# Fitting a minibinder to ribonuclease H

How does a small helical protein grip a surface where greasy side chains lie among charged ones? This site on ribonuclease H from Tissierellia combines strands, loops and the end of a helix. A partner must cover nonpolar groups while compensating any charges and backbone atoms that it takes away from water.

Target sequence: MDKIIIYTDGACSGNQNENNKGGYGAVLIYKEHKKEIYGGEKNTTNNRMELKGCIEALKLLKRNDIPVEVYTDSAYLCNCMNQKWYEKWRKNGWKNSKKKPVENRDLWIELIKLVESFDSIKFIKVKGHSGIELNELADSLANKGIEELE

Starting minibinder, 74 residues: QEDEELYTEEEAFRIAIRALRRGRGYTRSERRALYFVAFAAMLIDFDPRESREQRRLNRLGRRVVRRLDEEEQQ

Structure prediction before any mutation:
């Protein structure tokens, strides 16, 4: 039976200042059918929203036995998942090289638990803002998540 | 020849159920409906007001996946 394709994106309006707004978006695709999700969060970062978008998309799937491919323009997400940095983090108590908690540890723990529940999942880096229709849709959804924050 | 467009989730389910009962060769429109039901059954965001309806959707989704697999192996 084919695969489920997911495009995810995260966005944050403003820097690491107080009162910034972030959003995440994802599109889940099976054959010619799409499911779109988005959400927003105050006082966050772009990297947290990239992780959150992937987490929320994977949480929608009741079945873990269908191959999943996640497309994202986040090197942060793709490098960790493809180079398996989390395996070292689990062995050392989730510490970085400075012996401090890994940044976004809470979201990484949640994401890895989800990822490991799937029989087959791949993370594929796409070039951001390259005109790929589904990546642009995920970006638009992330911005919609920001816009709906009050 | 153009296939029939899907209008609602309920219509897609009805087309899929009818196609499953017939149990043979599917049109493009019927296949689209079957794929929709399979996808919907994979997703947790169904909000059935009754657990009975959730169980029906799950059974339908499993039947759809099995039937599509059988068709591909013919």
């Amino acid at each position: 039976m084919d695969k489920i394709i997911i495009y995810t994106d995260g966005a944050c309006s403003g820097n690491q200042n107080e009162n910034n707004k972030g959003g995440y978006g994802a599109v889940l695709i099976y054959k010619e059918h799409k499911k779109e999700i988005y959400g927003g969060e105050k006082n966050t970062t772009n990297n947290r929203m990239e992780l959150k978008g992937c987490i929320e998309a994977l949480k929608l799937l009741k079945r873990n036995d269908i191959p999943v491919e996640v497309y994202t323009d986040s090197a942060y997400l793709c490098n960790c998942m493809n180079q398996k940095w989390y395996e070292k983090w689990r062995k050392n108590g989730w510490k970085n090289s400075k012996k401090k908690p890994v940044e976004n540890r809470d979201l990484w723990i949640e994401l890895i638990k989800l990822v490991e529940s799937f029989d087959s999942i791949k993370f594929i880096k796409v070039k951001g803002h390259s005109g790929i229709e589904l990546n642009e849709l995920a970006d638009s959804l992330a911005n919609k998540g920001i816009e709906e924050l009050e | 020849q153009e296939d029939e467009e899907l209008y609602t989730e309920e219509e897609a389910f009805r087309i899929a159920i009818r196609a499953l009962r017939r149990g043979r060769g599917y049109t493009r429109s019927e296949r689209r409906a079957l794929y929709f039901v399979a996808f919907a059954a994979m997703l947790i965001d169904f909000d059935p007001r009754e657990s009975r309806e959730q169980r029906r959707l799950n059974r339908l989704g499993r039947r759809v996946v099995r039937r599509l697999d059988e068709e591909e192996q013919q």

All structures and outcomes here are computed predictions, untested by experiment. Each candidate adds substitutions to the template, meaning the best design so far, and is compared with it.

## Candidate 1: Arg32Tyr + Met42Glu + Leu43His + Leu68Ile

Binder Arg32 forms a salt bridge with target Glu32. Met42 nestles against target Ile4, Tyr30 and Ile66, and Leu43 against Lys35 and Leu60, while Leu68 has no lasting contact. Would these substitutions strengthen binding?

Prediction: No, it would weaken greatly, leaving no reliable bound arrangement. Putting charged glutamate into a nonpolar patch is a plausible cause, though the other changes may contribute.

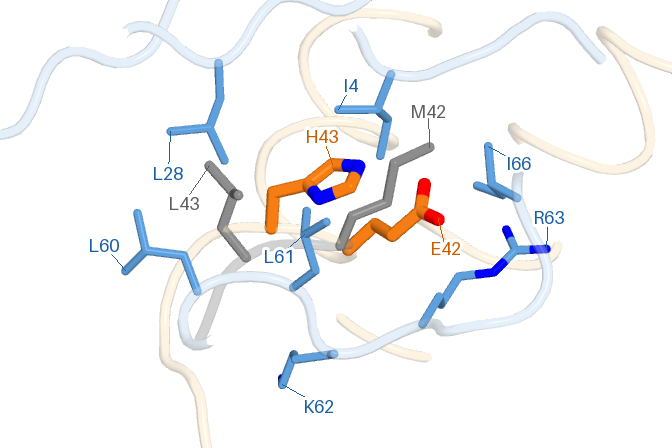
Leu43His + Met42Glu overlaid on the template pose, with old side chains gray, new ones orange and target residues, including Ile4, Leu60 and Ile66, blue. In every panel, a dashed line is a polar contact in that particular model; the text counts only contacts that most of the models share.

## Candidate 2: Tyr35Val + Phe36Tyr

In the binder's third helix, Tyr35 rests on target Tyr30 and Lys31, and Phe36 on target His33. Which way does this pair shift affinity?

Prediction: Steeply downward, with no dependable complex. Valine may suit the helix poorly, or the added hydroxyl at position 36 may fit badly.

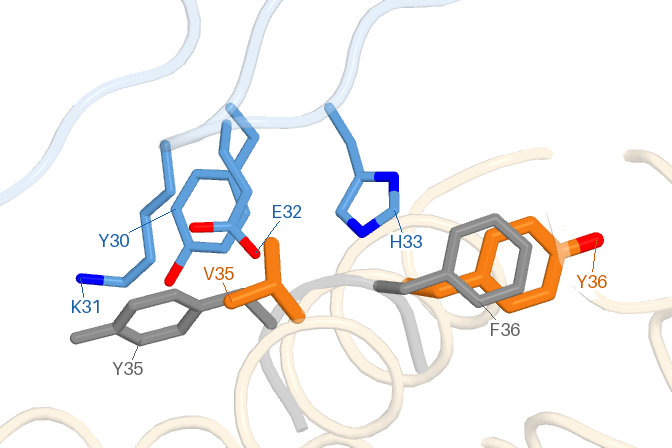
Tyr35Val + Phe36Tyr beside target Tyr30, Lys31 and His33.

## Candidate 3: Leu43Arg + Gln54Glu

Leu43, in a binder loop, touches target Lys35 and Leu60; Gln54 has no regular partner. Do these substitutions compromise binding?

Prediction: Yes, severely, and the binder's placement becomes uncertain. Arginine probably disrupts nonpolar packing while bringing positive charge near target Lys35.

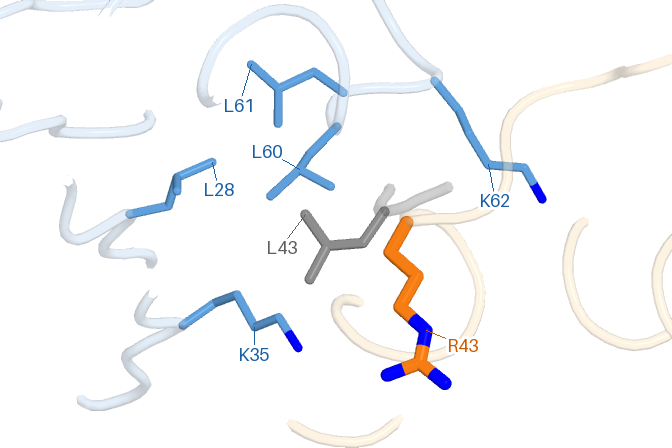
Leu43Arg overlaid on the template pose, near target Leu28, Lys35 and Leu60.

## Candidate 4: Leu6Tyr + Leu43Ile + Ile44Pro

Binder Leu6 lies outside the interface, and Leu43 meets target Lys35 and Leu60. Ile44 touches target Leu60 and Lys62, sharing a backbone hydrogen bond with the former. Is this set likely to strengthen binding?

Prediction: No, it probably weakens it greatly, and no clear docking emerges. Proline lacks an amide hydrogen and restricts the backbone, so it may break that pairing. Isoleucine's different branching could also matter.

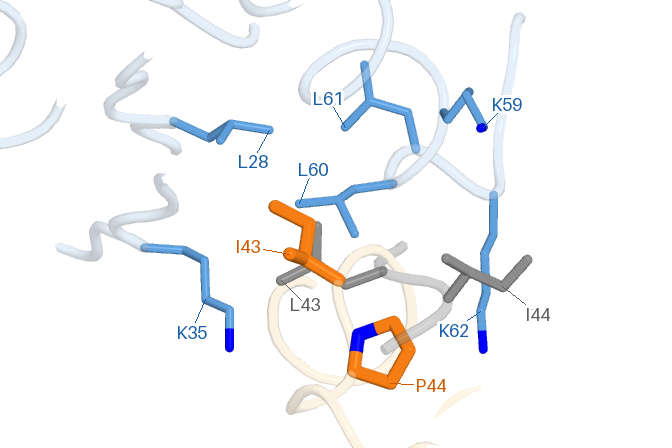
Leu43Ile + Ile44Pro beside target Lys35, Leu60 and Lys62.

## Candidate 5: Leu6Lys + Arg32Tyr + Phe36Leu + Gln54Tyr

Binder Arg32 pairs with target Glu32, and Phe36 leans on target His33; Leu6 and Gln54 lack stable contacts. With these changes, would binding get stronger?

Prediction: No, it would become much weaker, with no trustworthy placement. Losing both the salt bridge and the ring at position 36 may loosen the third helix from the target.

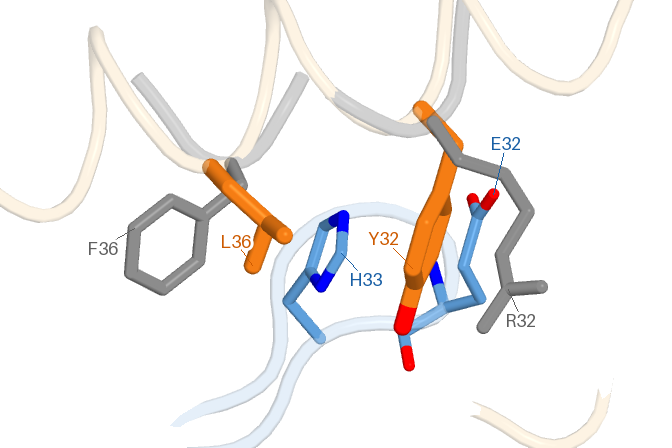
Arg32Tyr + Phe36Leu overlaid on the template pose, near target Glu32 and His33.

## Candidate 6: Asp45Gly + Asp69Glu

Binder Asp45 forms a salt bridge from the loop to target Lys35, while Asp69 only grazes target Met1. In which direction does affinity move?

Prediction: Sharply downward, and the complex is no longer well defined. Glycine removes a charge and adds flexibility, either of which could unsettle the loop.

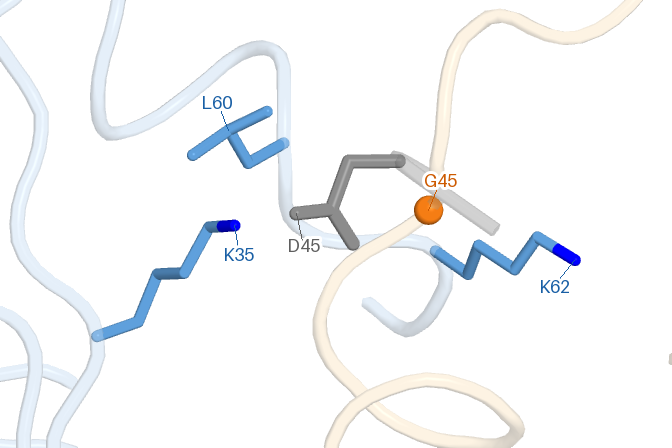
Asp45Gly beside target Lys35, Leu60 and Lys62.

## Candidate 7: Glu10Asp + Ile15Leu + Ile44Arg

Glu10 and Ile15, in the binder's second helix, have no lasting target contacts. Ile44 lies against target Leu60 and Lys62. Does this combination compromise binding?

Prediction: It doesn't; it strengthens it. Arg44 keeps the old contacts and adds a hydrogen bond to the backbone of target Lys59, while binder Arg32 settles against target His33. Arginine's long stem can pack while its tip donates hydrogen bonds, which may explain the gain, although its effect is not isolated. All three substitutions enter the template.

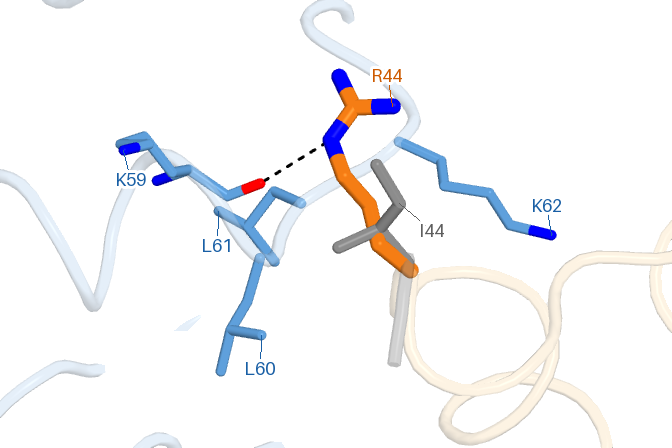
Ile44Arg beside target Lys59, Leu60, Leu61 and Lys62.

## Candidate 8: Arg44Pro + Asp45Gly + Ser51Asn + Val65Ile

Binder Arg44 hydrogen-bonds to the target backbone at Lys59 and Leu60. Asp45 and Ser51 lack steady partners in this template, and Val65 brushes target Arg63. Is stronger binding likely?

Prediction: No, much weaker binding is expected, with no convincing complex. Proline followed by glycine probably reshapes the loop and forfeits those hydrogen bonds.

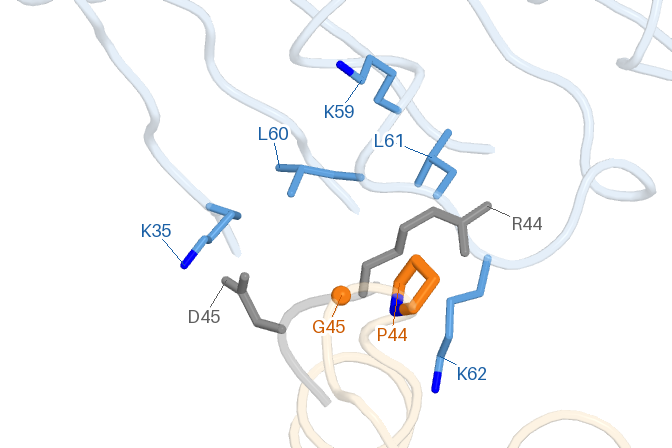
Arg44Pro + Asp45Gly overlaid on the template pose, near target Lys35, Lys59 and Leu60.

## Candidate 9: Arg44Pro + Val65Ile + Gln73Glu

Binder Arg44 holds target Lys59, Leu60 and Lys62, Val65 skims target Arg63, and Gln73 is off the interface. Would this trio tighten binding?

Prediction: No, it would weaken drastically, leaving the docking unresolved. Binder Asp45 is retained here, which points further toward proline, although Val65Ile is also shared with the previous candidate.

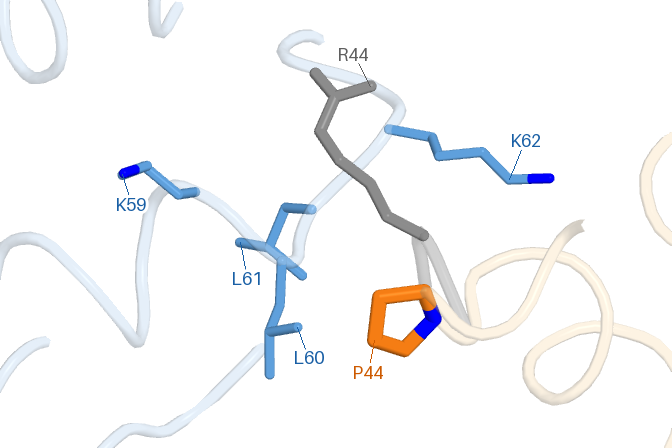
Arg44Pro overlaid on the template pose, near target Lys59, Leu60 and Lys62.

## Candidate 10: Tyr35Glu + Leu60Glu

Binder Tyr35 contacts target Tyr30 and Lys31. The binder's own Leu60, in its fourth helix, has no consistent target partner. Which way does affinity shift?

Prediction: Strongly upward. Glu35 touches the same residues, and its charge may suit target Lys31. Elsewhere, binder Asp10 gains a salt bridge to target Arg63 and Phe13 meets target Arg63 and Ile66, while binder Asn58 loses a hydrogen bond to target Lys62. Closer engagement of the second helix may underlie the gain, but neither substitution can be credited alone. Both join the template.

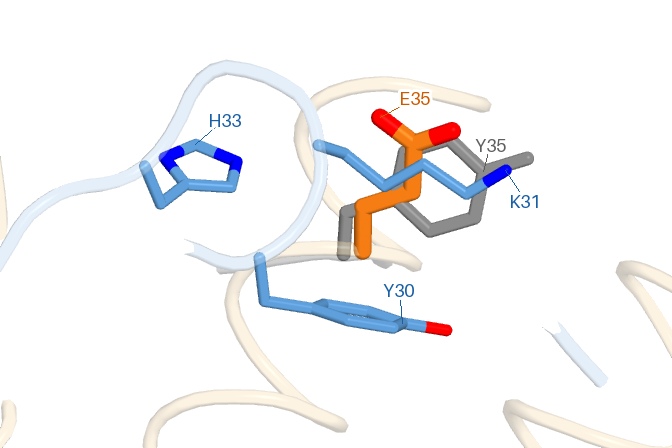
Tyr35Glu beside target Tyr30, Lys31 and His33.

## Candidate 11: Arg32Tyr + Met42Ser

Binder Arg32 engages target Glu32 and His33, and Met42 covers target Ile4, Tyr30 and Ile66. Does replacing them compromise binding?

Prediction: Yes, badly, and no reliable binding mode remains. Tyrosine cannot form the salt bridge, and small, polar serine probably leaves the nonpolar patch uncovered.

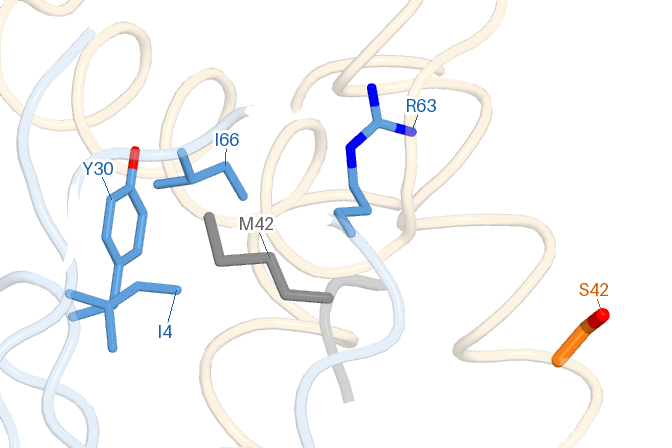
Met42Ser overlaid on the template pose, near target Ile4, Tyr30 and Ile66.

## Candidate 12: Glu30Gln + Phe46Tyr

Binder Glu30 makes no persistent contact, while Phe46, in the loop, rests against target Lys35. Is this pair likely to strengthen binding?

Prediction: No, it is probably neutral. Tyr46 keeps the contact, suggesting that either ring serves. A new salt bridge from binder Arg28 to target Glu32 brings no evident benefit, and the template is unchanged.

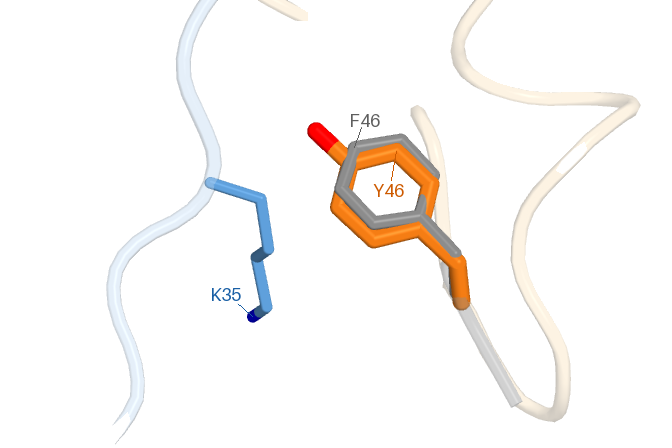
Phe46Tyr beside target Lys35.

## Candidate 13: Glu9Asp + Phe46Tyr + Arg67Glu + Leu68Phe

Binder Glu9 forms a salt bridge with target Lys62, and Phe46 touches target Lys35. Arg67 and Leu68 lack regular partners. Would these substitutions make binding stronger?

Prediction: Yes, it would get stronger. The shorter Asp9 keeps the bridge and also presses against target Lys62, Tyr46 retains its contact, and positions 67 and 68 gain none. Since Phe46Tyr also appears in a neutral candidate, the snugger aspartate or a more negative binder facing this lysine-rich site seems a likelier explanation. All four pass into the template.

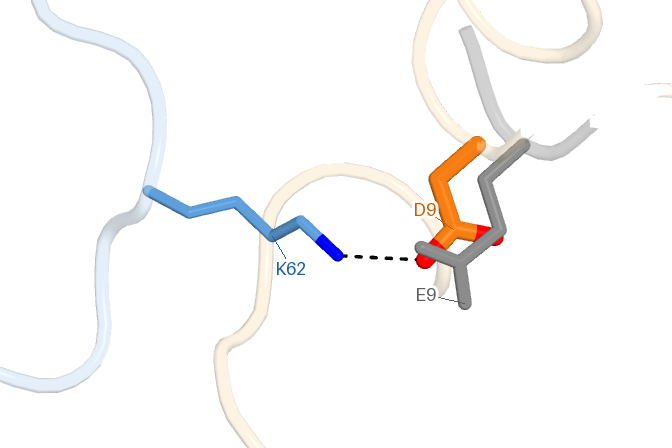
Glu9Asp beside target Lys62.

## Candidate 14: Glu35Trp + Arg44Glu

Binder Glu35 sits against target Tyr30 and Lys31, and Arg44 now hydrogen-bonds to the target backbone at Lys59, Leu60 and Leu61. Where does affinity go?

Prediction: Far downward, without a credible bound structure. Glutamate's side chain cannot donate hydrogen bonds to backbone carbonyls as arginine's can, and tryptophan may be too bulky. Either could be responsible.

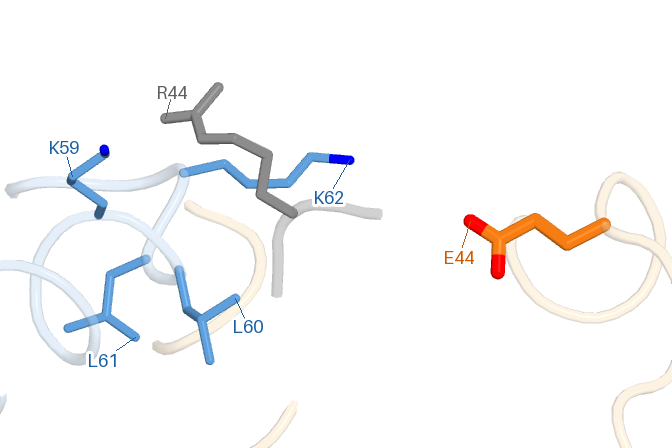
Arg44Glu overlaid on the template pose, near target Lys59, Leu60 and Leu61.

## Candidate 15: Asp10Asn + Leu43Thr

Binder Asp10 pairs with target Arg63, and Leu43 lies along target Lys35. Do these substitutions impair binding?

Prediction: Yes, heavily, and the binder finds no definite position. Asparagine gives up the charge pairing and threonine offers less nonpolar surface, so both may contribute.

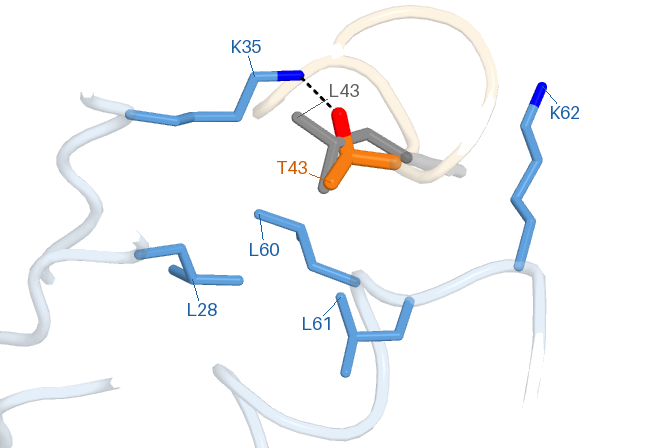
Leu43Thr beside target Leu28, Lys35 and Leu60.

## Candidate 16: Ile17His + Met42Ala

Binder Ile17 just reaches target Tyr30. Met42 covers target Ile4, Tyr30 and Ile66 and shares a backbone hydrogen bond with target Lys62. Is binding likely to improve?

Prediction: No, it probably weakens greatly. Ala42 keeps the backbone bond but loses the packing, and His17 has no stable contact. The binder shifts, gaining contacts with target Met1, Ile29 and Lys35 but losing its salt bridges to target Lys62 and Arg63. Methionine's bulk may therefore help seat the whole interface.

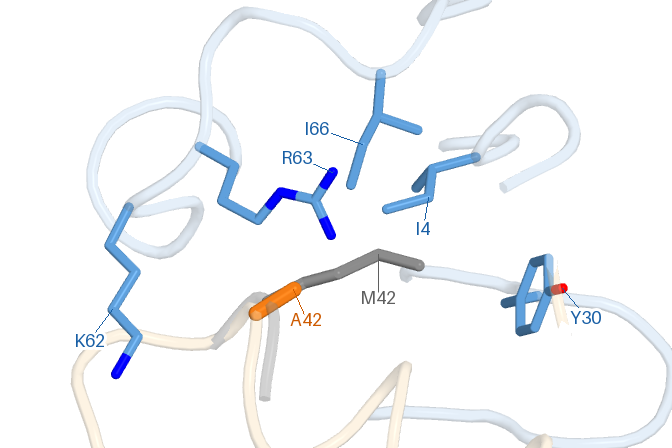
Met42Ala beside target Ile4, Tyr30, Lys62 and Ile66.

## The resulting design

Candidate 13 is the best overall, with much stronger predicted binding than the start and a confidently modelled interface. It carries Glu9Asp + Glu10Asp + Ile15Leu + Tyr35Glu + Ile44Arg + Phe46Tyr + Leu60Glu + Arg67Glu + Leu68Phe.

Final sequence: QEDEELYTDDEAFRLAIRALRRGRGYTRSERRALEFVAFAAMLRDYDPRESREQRRLNREGRRVVREFDEEEQQ

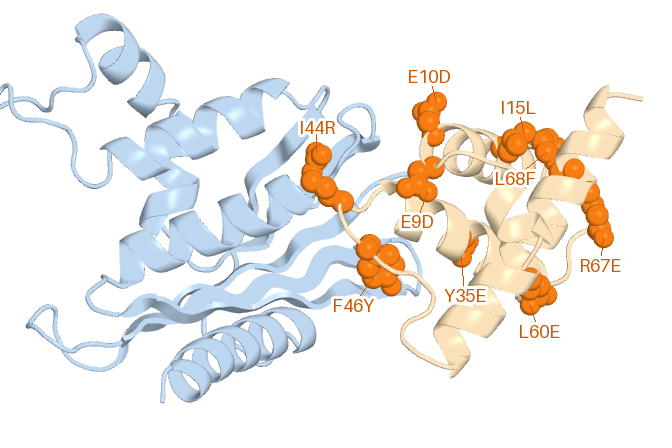
The final complex, with the target pale blue, the binder pale orange and side chains that differ from the start as orange spheres.

## What this target wants from a binder

The predictions favor a nonpolar center. Binder Met42 covers target Ile4, Tyr30 and Ile66, Phe39 spans the strands around target Leu28 and His33, Phe36 meets target His33, and Phe13 meets target Arg63 and Ile66. Against target Lys35, they favor leucine at binder position 43 and accept phenylalanine or tyrosine at 46.

Around that center, they favor matched polar groups: aspartates at binder positions 9 and 10 for target Lys62 and Arg63, arginine at 32 for target Glu32, glutamate at 35 beside target Lys31, and arginine at 44 for the backbone where the target helix ends.

Because every candidate combines substitutions, rules for single positions remain inferences. The predictions nevertheless argue against small or charged residues at binder position 42, replacing Leu43, tyrosine at 32, proline or glutamate at 44, and glycine at 45.